# Mutating a minibinder against an SDR family oxidoreductase

The target was an oxidoreductase of the short-chain dehydrogenase/reductase (SDR) family from Gammaproteobacteria, and the starting design was an 87-residue minibinder. Every structure here, and every conclusion about binding, came from computation rather than measurement.

Target sequence: MRCVLPHMIARGSGAVVNISSIAAWETTAEHGAAYSAAKAGVLALTRVAAAENGRHGIRVNAVAPGLIYNDFLRRIYPDAFFDGYVESRSLVGRVGHPQDIADLVSFLIGDRAGYITGEVYGISGGVAPHA

Starting design: HHHTYYLVTLNPDDDDGGMTLTLVFPDADDDDDDLKKALEGLGEIIAKLAEIAADKSKSEEQRKNALYLLIVAKAVFGKVAKQLEKQ

Computed backbone of the complex, before any changes:
């Protein structure tokens, strides 16, 4: 981020999306304290960068995904794990997929998100909503 | 006005799995060269994340985090590349 910001300031435009995790505000047995602290630090860095660079036309936001279904997780966990996650945790009746995250990132970097900066967007299907 | 964007990755201490991914994009304008350079940078980050995810000298937390970020980076790459090719 530091290497690019002076150039974007000279242009007066740009969009930055930091990738965090719901581990920033939800504890799980799957991740240790250092992981959660690092992901939580991303939230603060996002706010500060947005405040410092907004006058230069630079928007800075964070996306914090929950569980993302993928081929590696399919090899580690049985189908029952994912069915249980959908049944007991997801409010939208499915697991998240990488495309869900890409769609949000694509929106946040586009013109329709021009009034959005300094925000953290949890995207977990309601598993760990953040306010 | 000049349009140059590069991806920036925060790479904290190896043991804590604290690596984060920062995606930096140009605004929506007509200059495809800046977007192509951003995709090239993202491709390099994808390759690095794949190396970390497969590196058995890294902790399990570091490898899981690298894989998590890899999956996101690849999906973003695909979506942005498709948008570039539509024009």
């Amino acid at each position: 981020m530091r290497c690019v910001l002076p150039h974007m300031i000279a242009r007066g435009s740009g969009a930055v999306v930091n990738i965090s995790s719901i581990a920033a505000w939800e504890t799980t047995a799957e991740h240790g304290a250092a992981y959660s602290a690092a992901k939580a630090g991303v939230l603060a860095l996002t706010r500060v960068a947005a405040a410092e660079n907004g006058r230069h036309g630079i928007r800075v936001n964070a996306v914090a995904p929950g569980l993302i279904y993928n081929d590696f997780l399919r090899r580690i966990y049985p189908d029952a794990f994912f069915d249980g996650y959908v049944e007991s945790r997801s409010l939208v009746g499915r697991v998240g997929h990488p495309q869900d995250i890409a769609d949000l990132v694509s929106f946040l970097i586009g013109d329709r998100a021009g009034y959005i900066t300094g925000e953290v967007y949890g995207i977990s299907g309601g598993v760990a909503p953040h306010a | 006005h000049h349009h140059t964007y590069y991806l920036v990755t925060l790479n904290p201490d190896d043991d804590d799995g604290g690596m984060t991914l920062t995606l930096v994009f140009p605004d929506a304008d007509d200059d495809d060269d800046d977007l192509k350079k951003a995709l090239e940078g993202l491709g390099e980050i994808i390759a690095k994340l794949a190396e970390i995810a497969a590196d058995k000298s890294k902790s399990e937390e570091q490898r899981k985090n690298a894989l998590y970020l890899l999956i996101v980076a690849k999906a973003v790459f695909g979506k942005v590349a498709k948008q570039l090719e539509k024009q």

The binder's second strand ran alongside a target strand, with binder L21, L23 and F25 forming backbone hydrogen bonds to target I19, V17 and A15. Its second helix lay against the neighboring surface. There, binder L69 and V72 met target I19, binder Y68 reached target P65, and binder K79 formed a salt bridge with target D103.

Each candidate was compared with the parent, the best design up to that point. All mutations were in the binder and came in groups, so individual effects could only be inferred.

## Y6->L, Y68->W and I71->A

This candidate was predicted to bind more weakly than the parent. On the helix, W68 touched target I19 and P65 but lacked the tyrosine's hydrogen bond to the P65 backbone. The shorter A71 kept target P98 and lost N70, while loop position 6 made no lasting contact either way. The binder shifted and its strand lost several nonpolar contacts, perhaps to accommodate the larger ring.

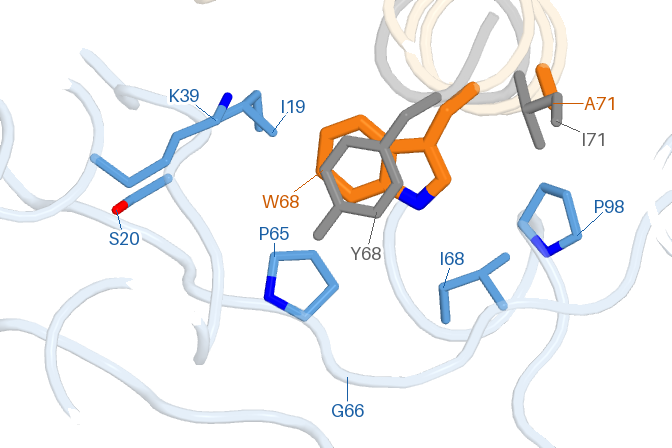
Y68->W and I71->A near target I19, P65 and P98, with old side chains in gray, new ones in orange and target residues in blue. Each close-up shows one of several predicted models, with close polar atoms joined by dashes; the description keeps to bonds found in a majority of the models.

## D27->S, L69->Q and I71->K

The predicted effect was strongly negative, and the binder could not be placed reliably. In the parent, loop residue D27 had hydrogen-bonded to target S13, while helix residues L69 and I71 had covered target I19 and P98. Putting polar side chains against those nonpolar residues was a plausible cause, since burying them costs hydrogen bonds to water.

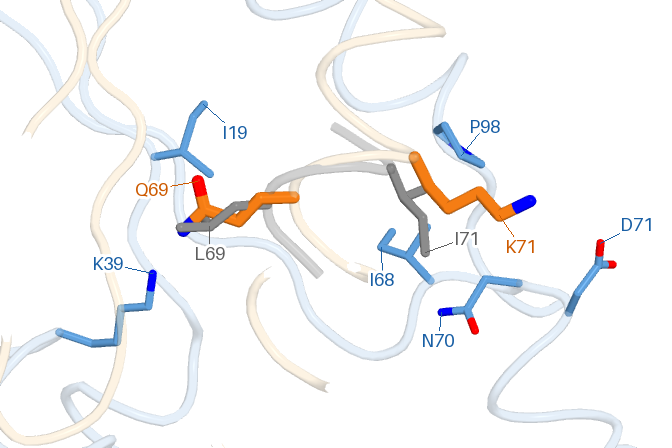
I71->K and L69->Q beside target I19, N70 and P98.

## L21->F, L23->D and E61->V

These mutations were predicted to destabilize the complex severely, leaving its arrangement uncertain. Both strand leucines had rested against target I19. Aspartate probably suited that environment poorly, being charged and unfavorable in strands, and phenylalanine added bulk. On the helix, valine could not replace the side-chain hydrogen bonding of E61 near target H31 and G32.

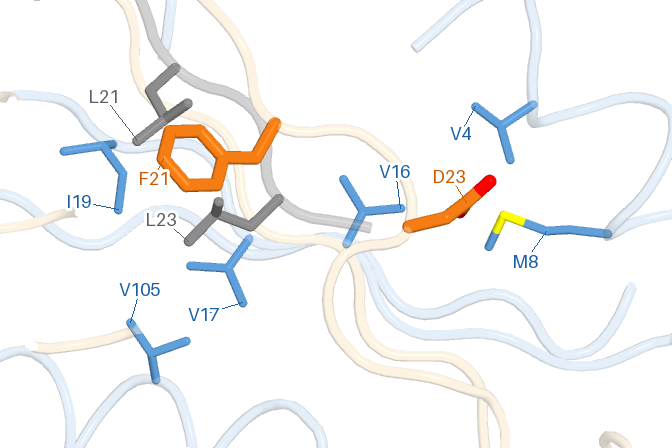
L23->D and L21->F near target V17, I19 and V105, with the variant overlaid on the parent's pose.

## L21->E, F25->S and L69->K

Much weaker binding was predicted, with no dependable model of the complex. L21 and L69 had approached target I19 from strand and helix, and F25 had covered target I109. Two charges and a small hydroxyl group likely removed much of the hydrophobic surface that joined the proteins.

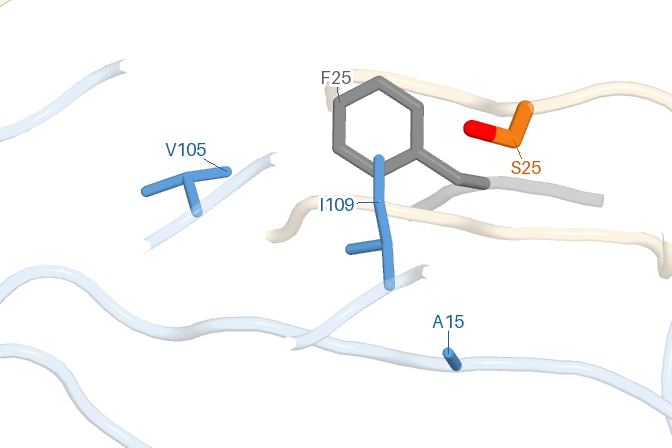
F25->S beside target A15, V105 and I109.

## Y5->W, V24->L and E61->W

The predicted effect was negative. W5 lost the tyrosine's contact and hydrogen bond with target R11. W61 lay against target A34 and Y35 but gave up hydrogen bonds to H31 and G32. On the strand, L24 retained the valine's partners, target V4, M8 and V16, so the contacts changed mainly at the tryptophans.

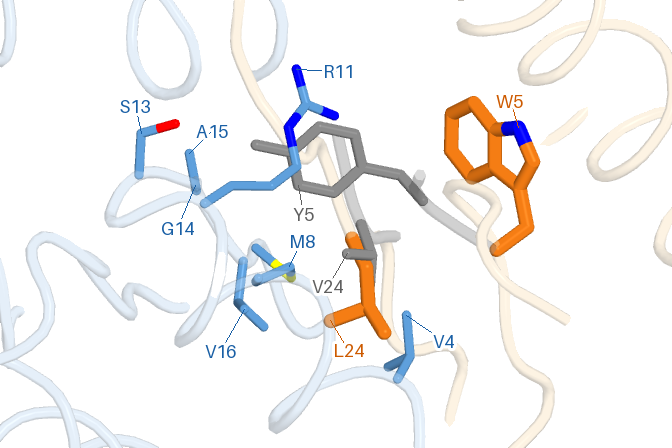
V24->L and Y5->W near target V4, M8, R11 and V16.

## L21->N, L23->V and L67->E

This set was predicted to destabilize the complex greatly. N21 and V23 preserved their backbone hydrogen bonds, but neither side chain covered target I19, and the binder shifted. On the helix, E67 still met target F72, now bringing a charge near its ring. The result suggested that strand pairing needed support from nonpolar side chains.

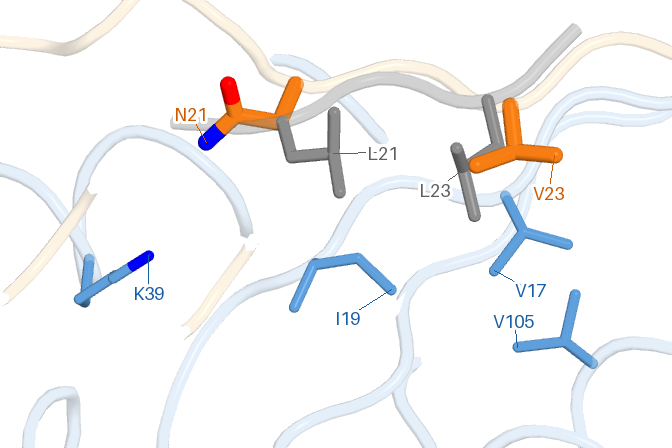
L23->V and L21->N near target V17, I19 and V105.

## F25->I, V72->A and A75->R

The candidate was predicted to bind more weakly, and it adopted a different orientation. I25 still touched target I109 but lost the backbone bond to A15. A72 left target I19 and I101 for V105, while R75 exchanged target P98 for a salt bridge with D103. That new charge pair apparently did not compensate for the disturbed fit.

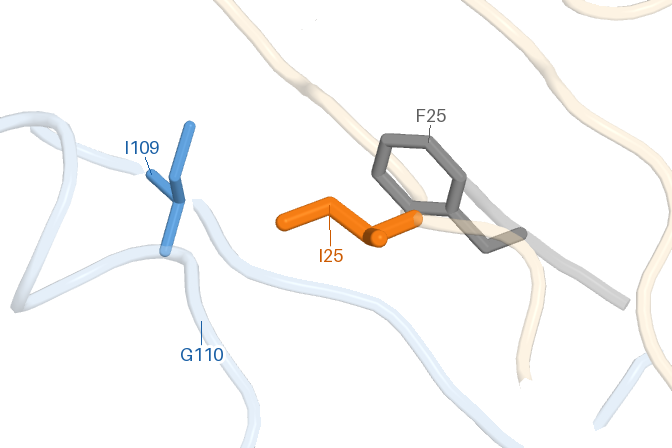
F25->I near target I109 and G110, with the parent overlaid on the new pose.

## T4->I, Y5->F and Y68->W

Together these were predicted to destabilize the complex. Near the binder's N-terminus, I4 gained a contact with target R11, while F5, lacking a hydroxyl, lost its hold on that residue. W68 again touched target I19 and P65 without the backbone hydrogen bond. Its presence in two weaker candidates hinted that tryptophan fitted this site poorly.

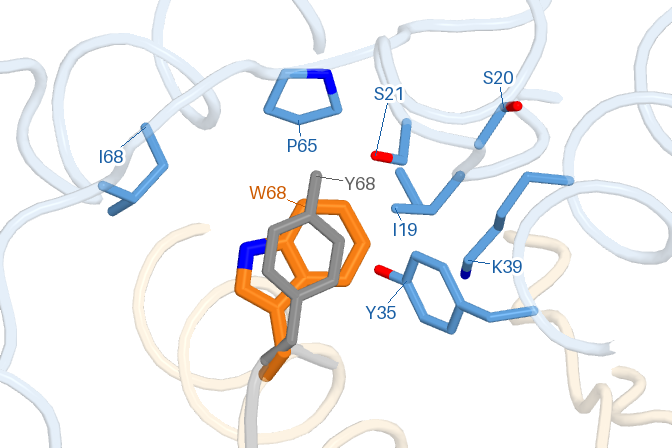
Y68->W among target I19, S21, P65 and I68.

## H3->Q, L21->S and V72->Y

Here the predicted effect was negative. Q3 formed a backbone hydrogen bond with target R11, and S21 kept its strand pairing but lost side-chain contact with target I19. Y72 added target P65 and I68 to the valine's partners, yet the binder shifted and its K64 and Y68 lost hydrogen bonds. The ring may have been too large for the space.

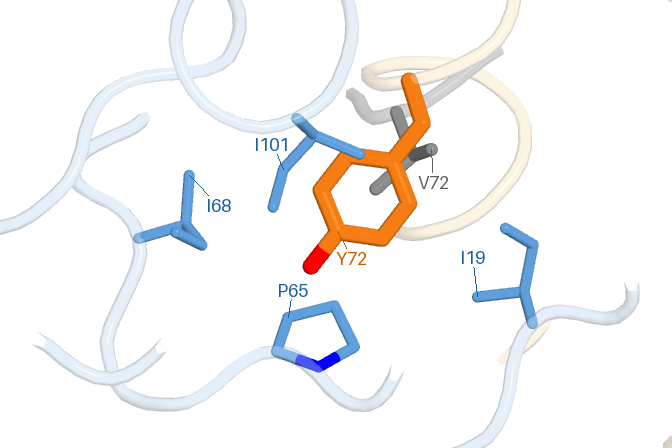
V72->Y among target I19, P65, I68 and I101.

## G17->A, L67->A and V72->I

This combination was predicted to stabilize the complex, and it became the parent. I72 kept target I19 and I101, and its extra carbon plausibly filled the site better than valine or alanine without tyrosine's bulk. A67 still touched target F72, and loop residue A17, like the glycine, only grazed target Y35. Binder L10 and T20 gained contact with target A38, whereas binder Y68 lost its bond to the target P65 backbone.

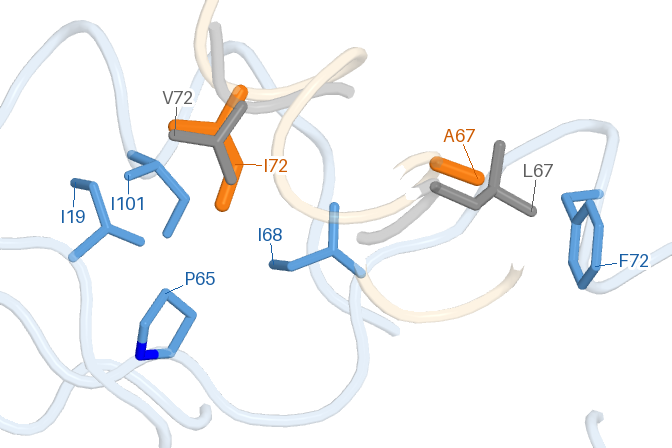
V72->I and L67->A near target I19, F72 and I101.

## D34->E, N65->Q and A75->V

Despite their conservative chemistry, these mutations were predicted to weaken binding greatly. E34, in the first helix, preserved a salt bridge with target R11, but the longer Q65 lost the hydrogen bond to target K39. V75 reached beyond target P98 to Q99 and A102. The binder shifted and lost its contacts with target A38, possibly because valine crowded a close approach between helices.

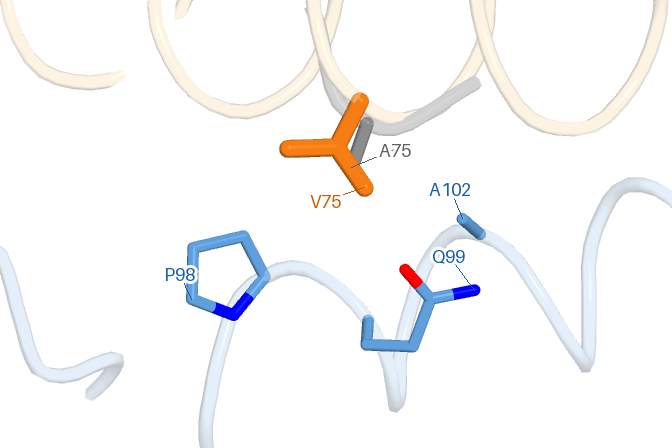
A75->V against target P98, Q99 and A102.

## L21->W, D29->N and I71->V

The complex was predicted to be less stable. W21 kept both its backbone bond and side-chain contact with target I19, but neighboring binder L23 lost that residue, suggesting crowding. V71 retained target N70 and P98 while losing I68. In the loop, N29 removed a negative charge from near target D111, but any benefit was outweighed.

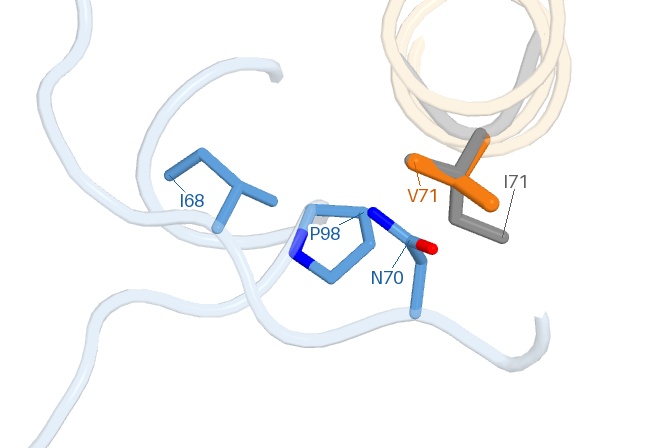
I71->V beside target I68, N70 and P98.

## L10->R, L21->E and E61->Q

The predicted effect was sharply negative. R10, on the first strand, lost target A38 and merely brushed R2. E21 lost both the backbone pairing and the close fit with target I19, consistent with that site needing a nonpolar side chain. Position 61 was only loosely engaged before and after.

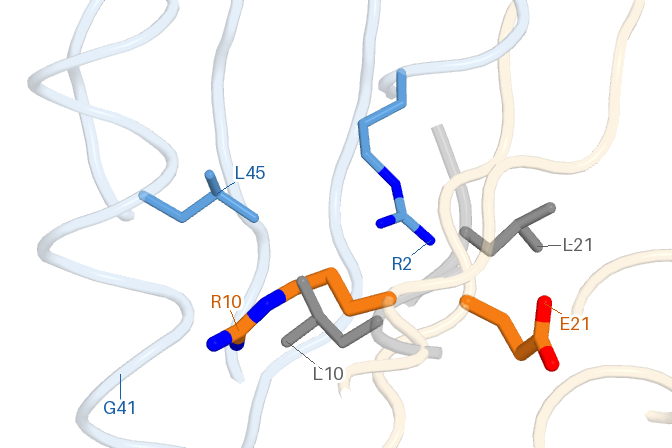
L10->R and L21->E near target R2, G41 and L45, with the parent overlaid on the new pose.

## V8->I, D16->K and A75->Q

This candidate was predicted to bind far more weakly. Strand residue I8 and loop residue K16 made little or no target contact, like their predecessors. Q75 added contacts with target Q99 and A102, including a hydrogen bond to Q99, but the binder lost target A38 and its K64 lost target L73. As with arginine and valine, enlarging position 75 may have disturbed the seating of the helix.

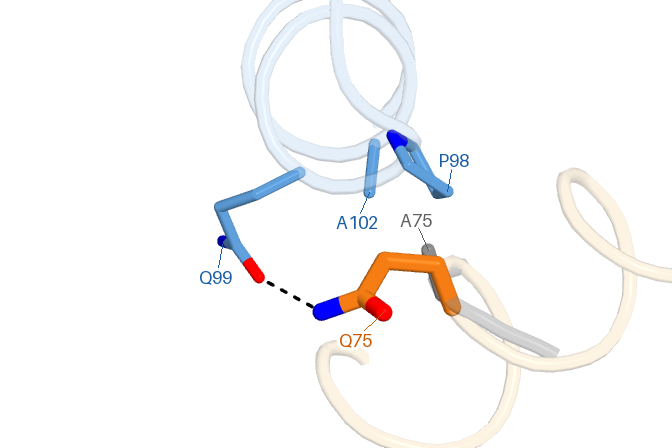
A75->Q against target P98, Q99 and A102.

## E61->R, A67->L and Y68->E

Predicted binding was essentially unchanged, and the parent was kept. R61 made no lasting contact, and the restored L67 touched target F72 as alanine had. E68 gave up the tyrosine's contact with target P65 and its hydrogen bond to the S20 backbone. The aromatic ring therefore seemed dispensable, unless another mutation offset its loss.

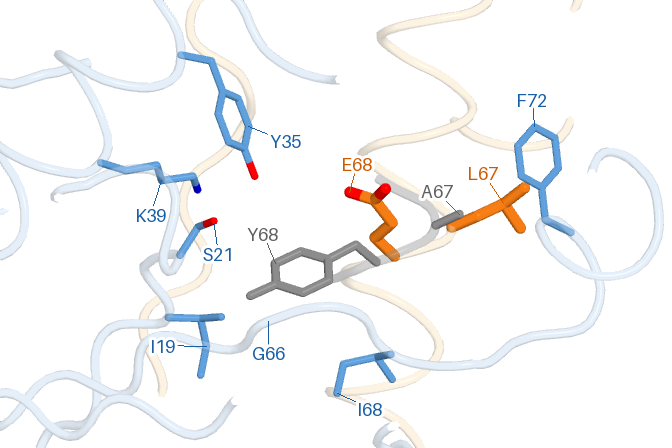
Y68->E and A67->L near target I19, K39, I68 and F72.

## Y6->D, L10->P and P26->V

These changes were predicted to destabilize the complex. D6 traded contact with target V4 for a salt bridge with R2, and V26 settled against target R11. P10 lost target A38. Because proline has no backbone hydrogen to donate, it may also have weakened the binder's first strand.

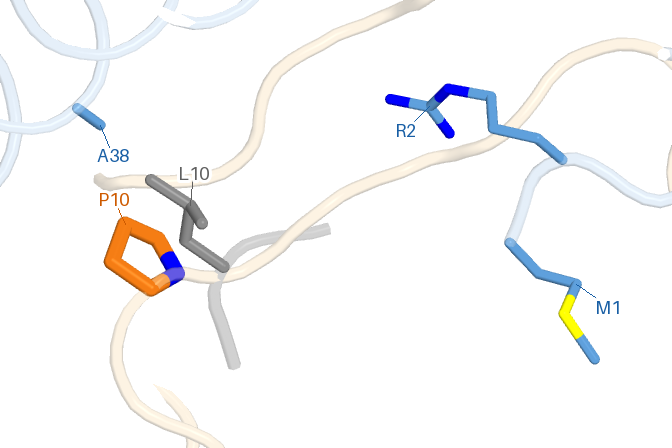
L10->P near target M1, R2 and A38.

## L10->I, K64->R and V76->W

A large loss of stability was predicted. On the helix, R64 kept the hydrogen bond to the target E30 backbone but lost the lysine's contacts with target F72 and L73 and its bond to Y77. I10 lost target A38. W76 extended beyond target A102 and V105 to S106 and I109, while binder L23 lost target I19, so the added bulk may have displaced its neighbors.

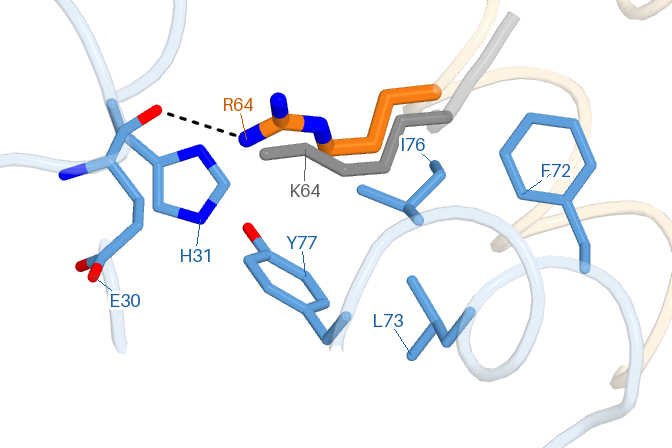
K64->R among target E30, F72, L73 and Y77.

## H1->S, Y5->N and Y68->T

This candidate was predicted to bind more tightly and became the parent. T68 exchanged the tyrosine's contacts with target S20 and P65 for a hydrogen bond to target N70. Positions 1 and 5 had no persistent target contact before or after. That made threonine the likeliest contributor, though it was not tested alone. A compact polar residue may have suited a site where glutamate seemed tolerated and tryptophan did not.

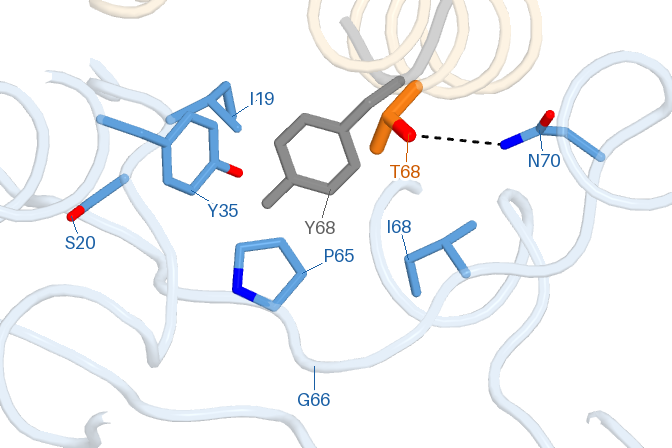
Y68->T near target S20, P65 and N70.

## T4->V, P12->I and M19->I

The predicted effect of these loop mutations was negative. V4 only skimmed target R11, position 12 stayed clear of the target, and I19 kept the methionine's backbone hydrogen bond to target K39. Elsewhere, binder N65 lost its bond to target K39 and binder I72 lost target I19. The contacts at the mutated positions did not explain those losses.

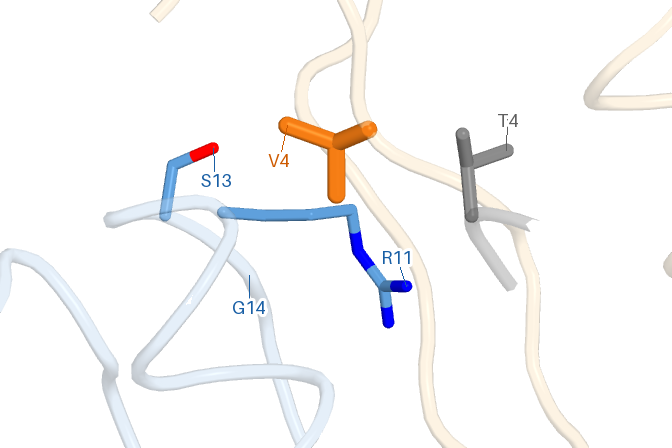
T4->V near target R11, S13 and G14, with the parent overlaid on the new pose.

## The resulting design

The best design carried H1->S, Y5->N, G17->A, L67->A, Y68->T and V72->I. It was predicted to bind much more tightly than the starting design, with a confidently modelled interface.

Final design: SHHTNYLVTLNPDDDDAGMTLTLVFPDADDDDDDLKKALEGLGEIIAKLAEIAADKSKSEEQRKNAATLLIIAKAVFGKVAKQLEKQ

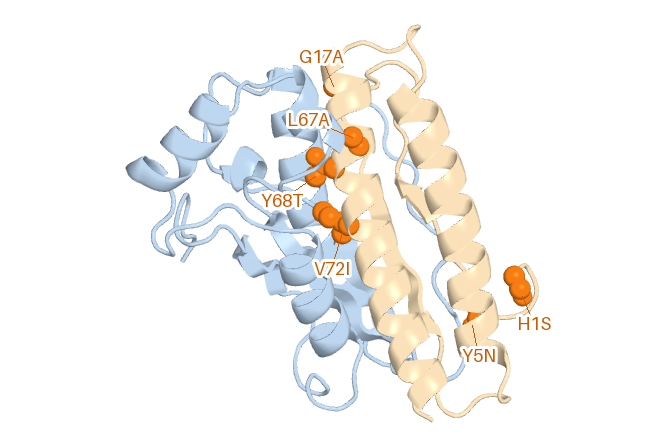
The final complex, with the target in pale blue, the binder in pale orange and the side chains changed from the start as orange spheres.

## What the predictions favored at this target

The predictions favored a binder strand paired with target A15, V17 and I19 and backed by nonpolar side chains: leucine at binder positions 21 and 23 and phenylalanine at 25. Every candidate that replaced L21 fared worse, whether the substitute was polar, charged or aromatic.

On the helix, they favored medium-sized aliphatic residues, with L69 and I72 against target I19, I71 against target P98, and V76 against target A102 and V105. Alanine was preferred at binder position 75, and candidates retaining binder L10 did better than those replacing it.

Polar residues belonged around this core. Binder K64 bonded to target E30 and Y77, N65 to target K39, T68 to target N70, and K79 to target D103.

The predictions argued against charges in the hydrophobic core, tryptophan at binder position 68, large rings at 72 or 76, and anything bigger than alanine at 75. An added contact or salt bridge was no guarantee of improvement, especially when the existing fit shifted to make room.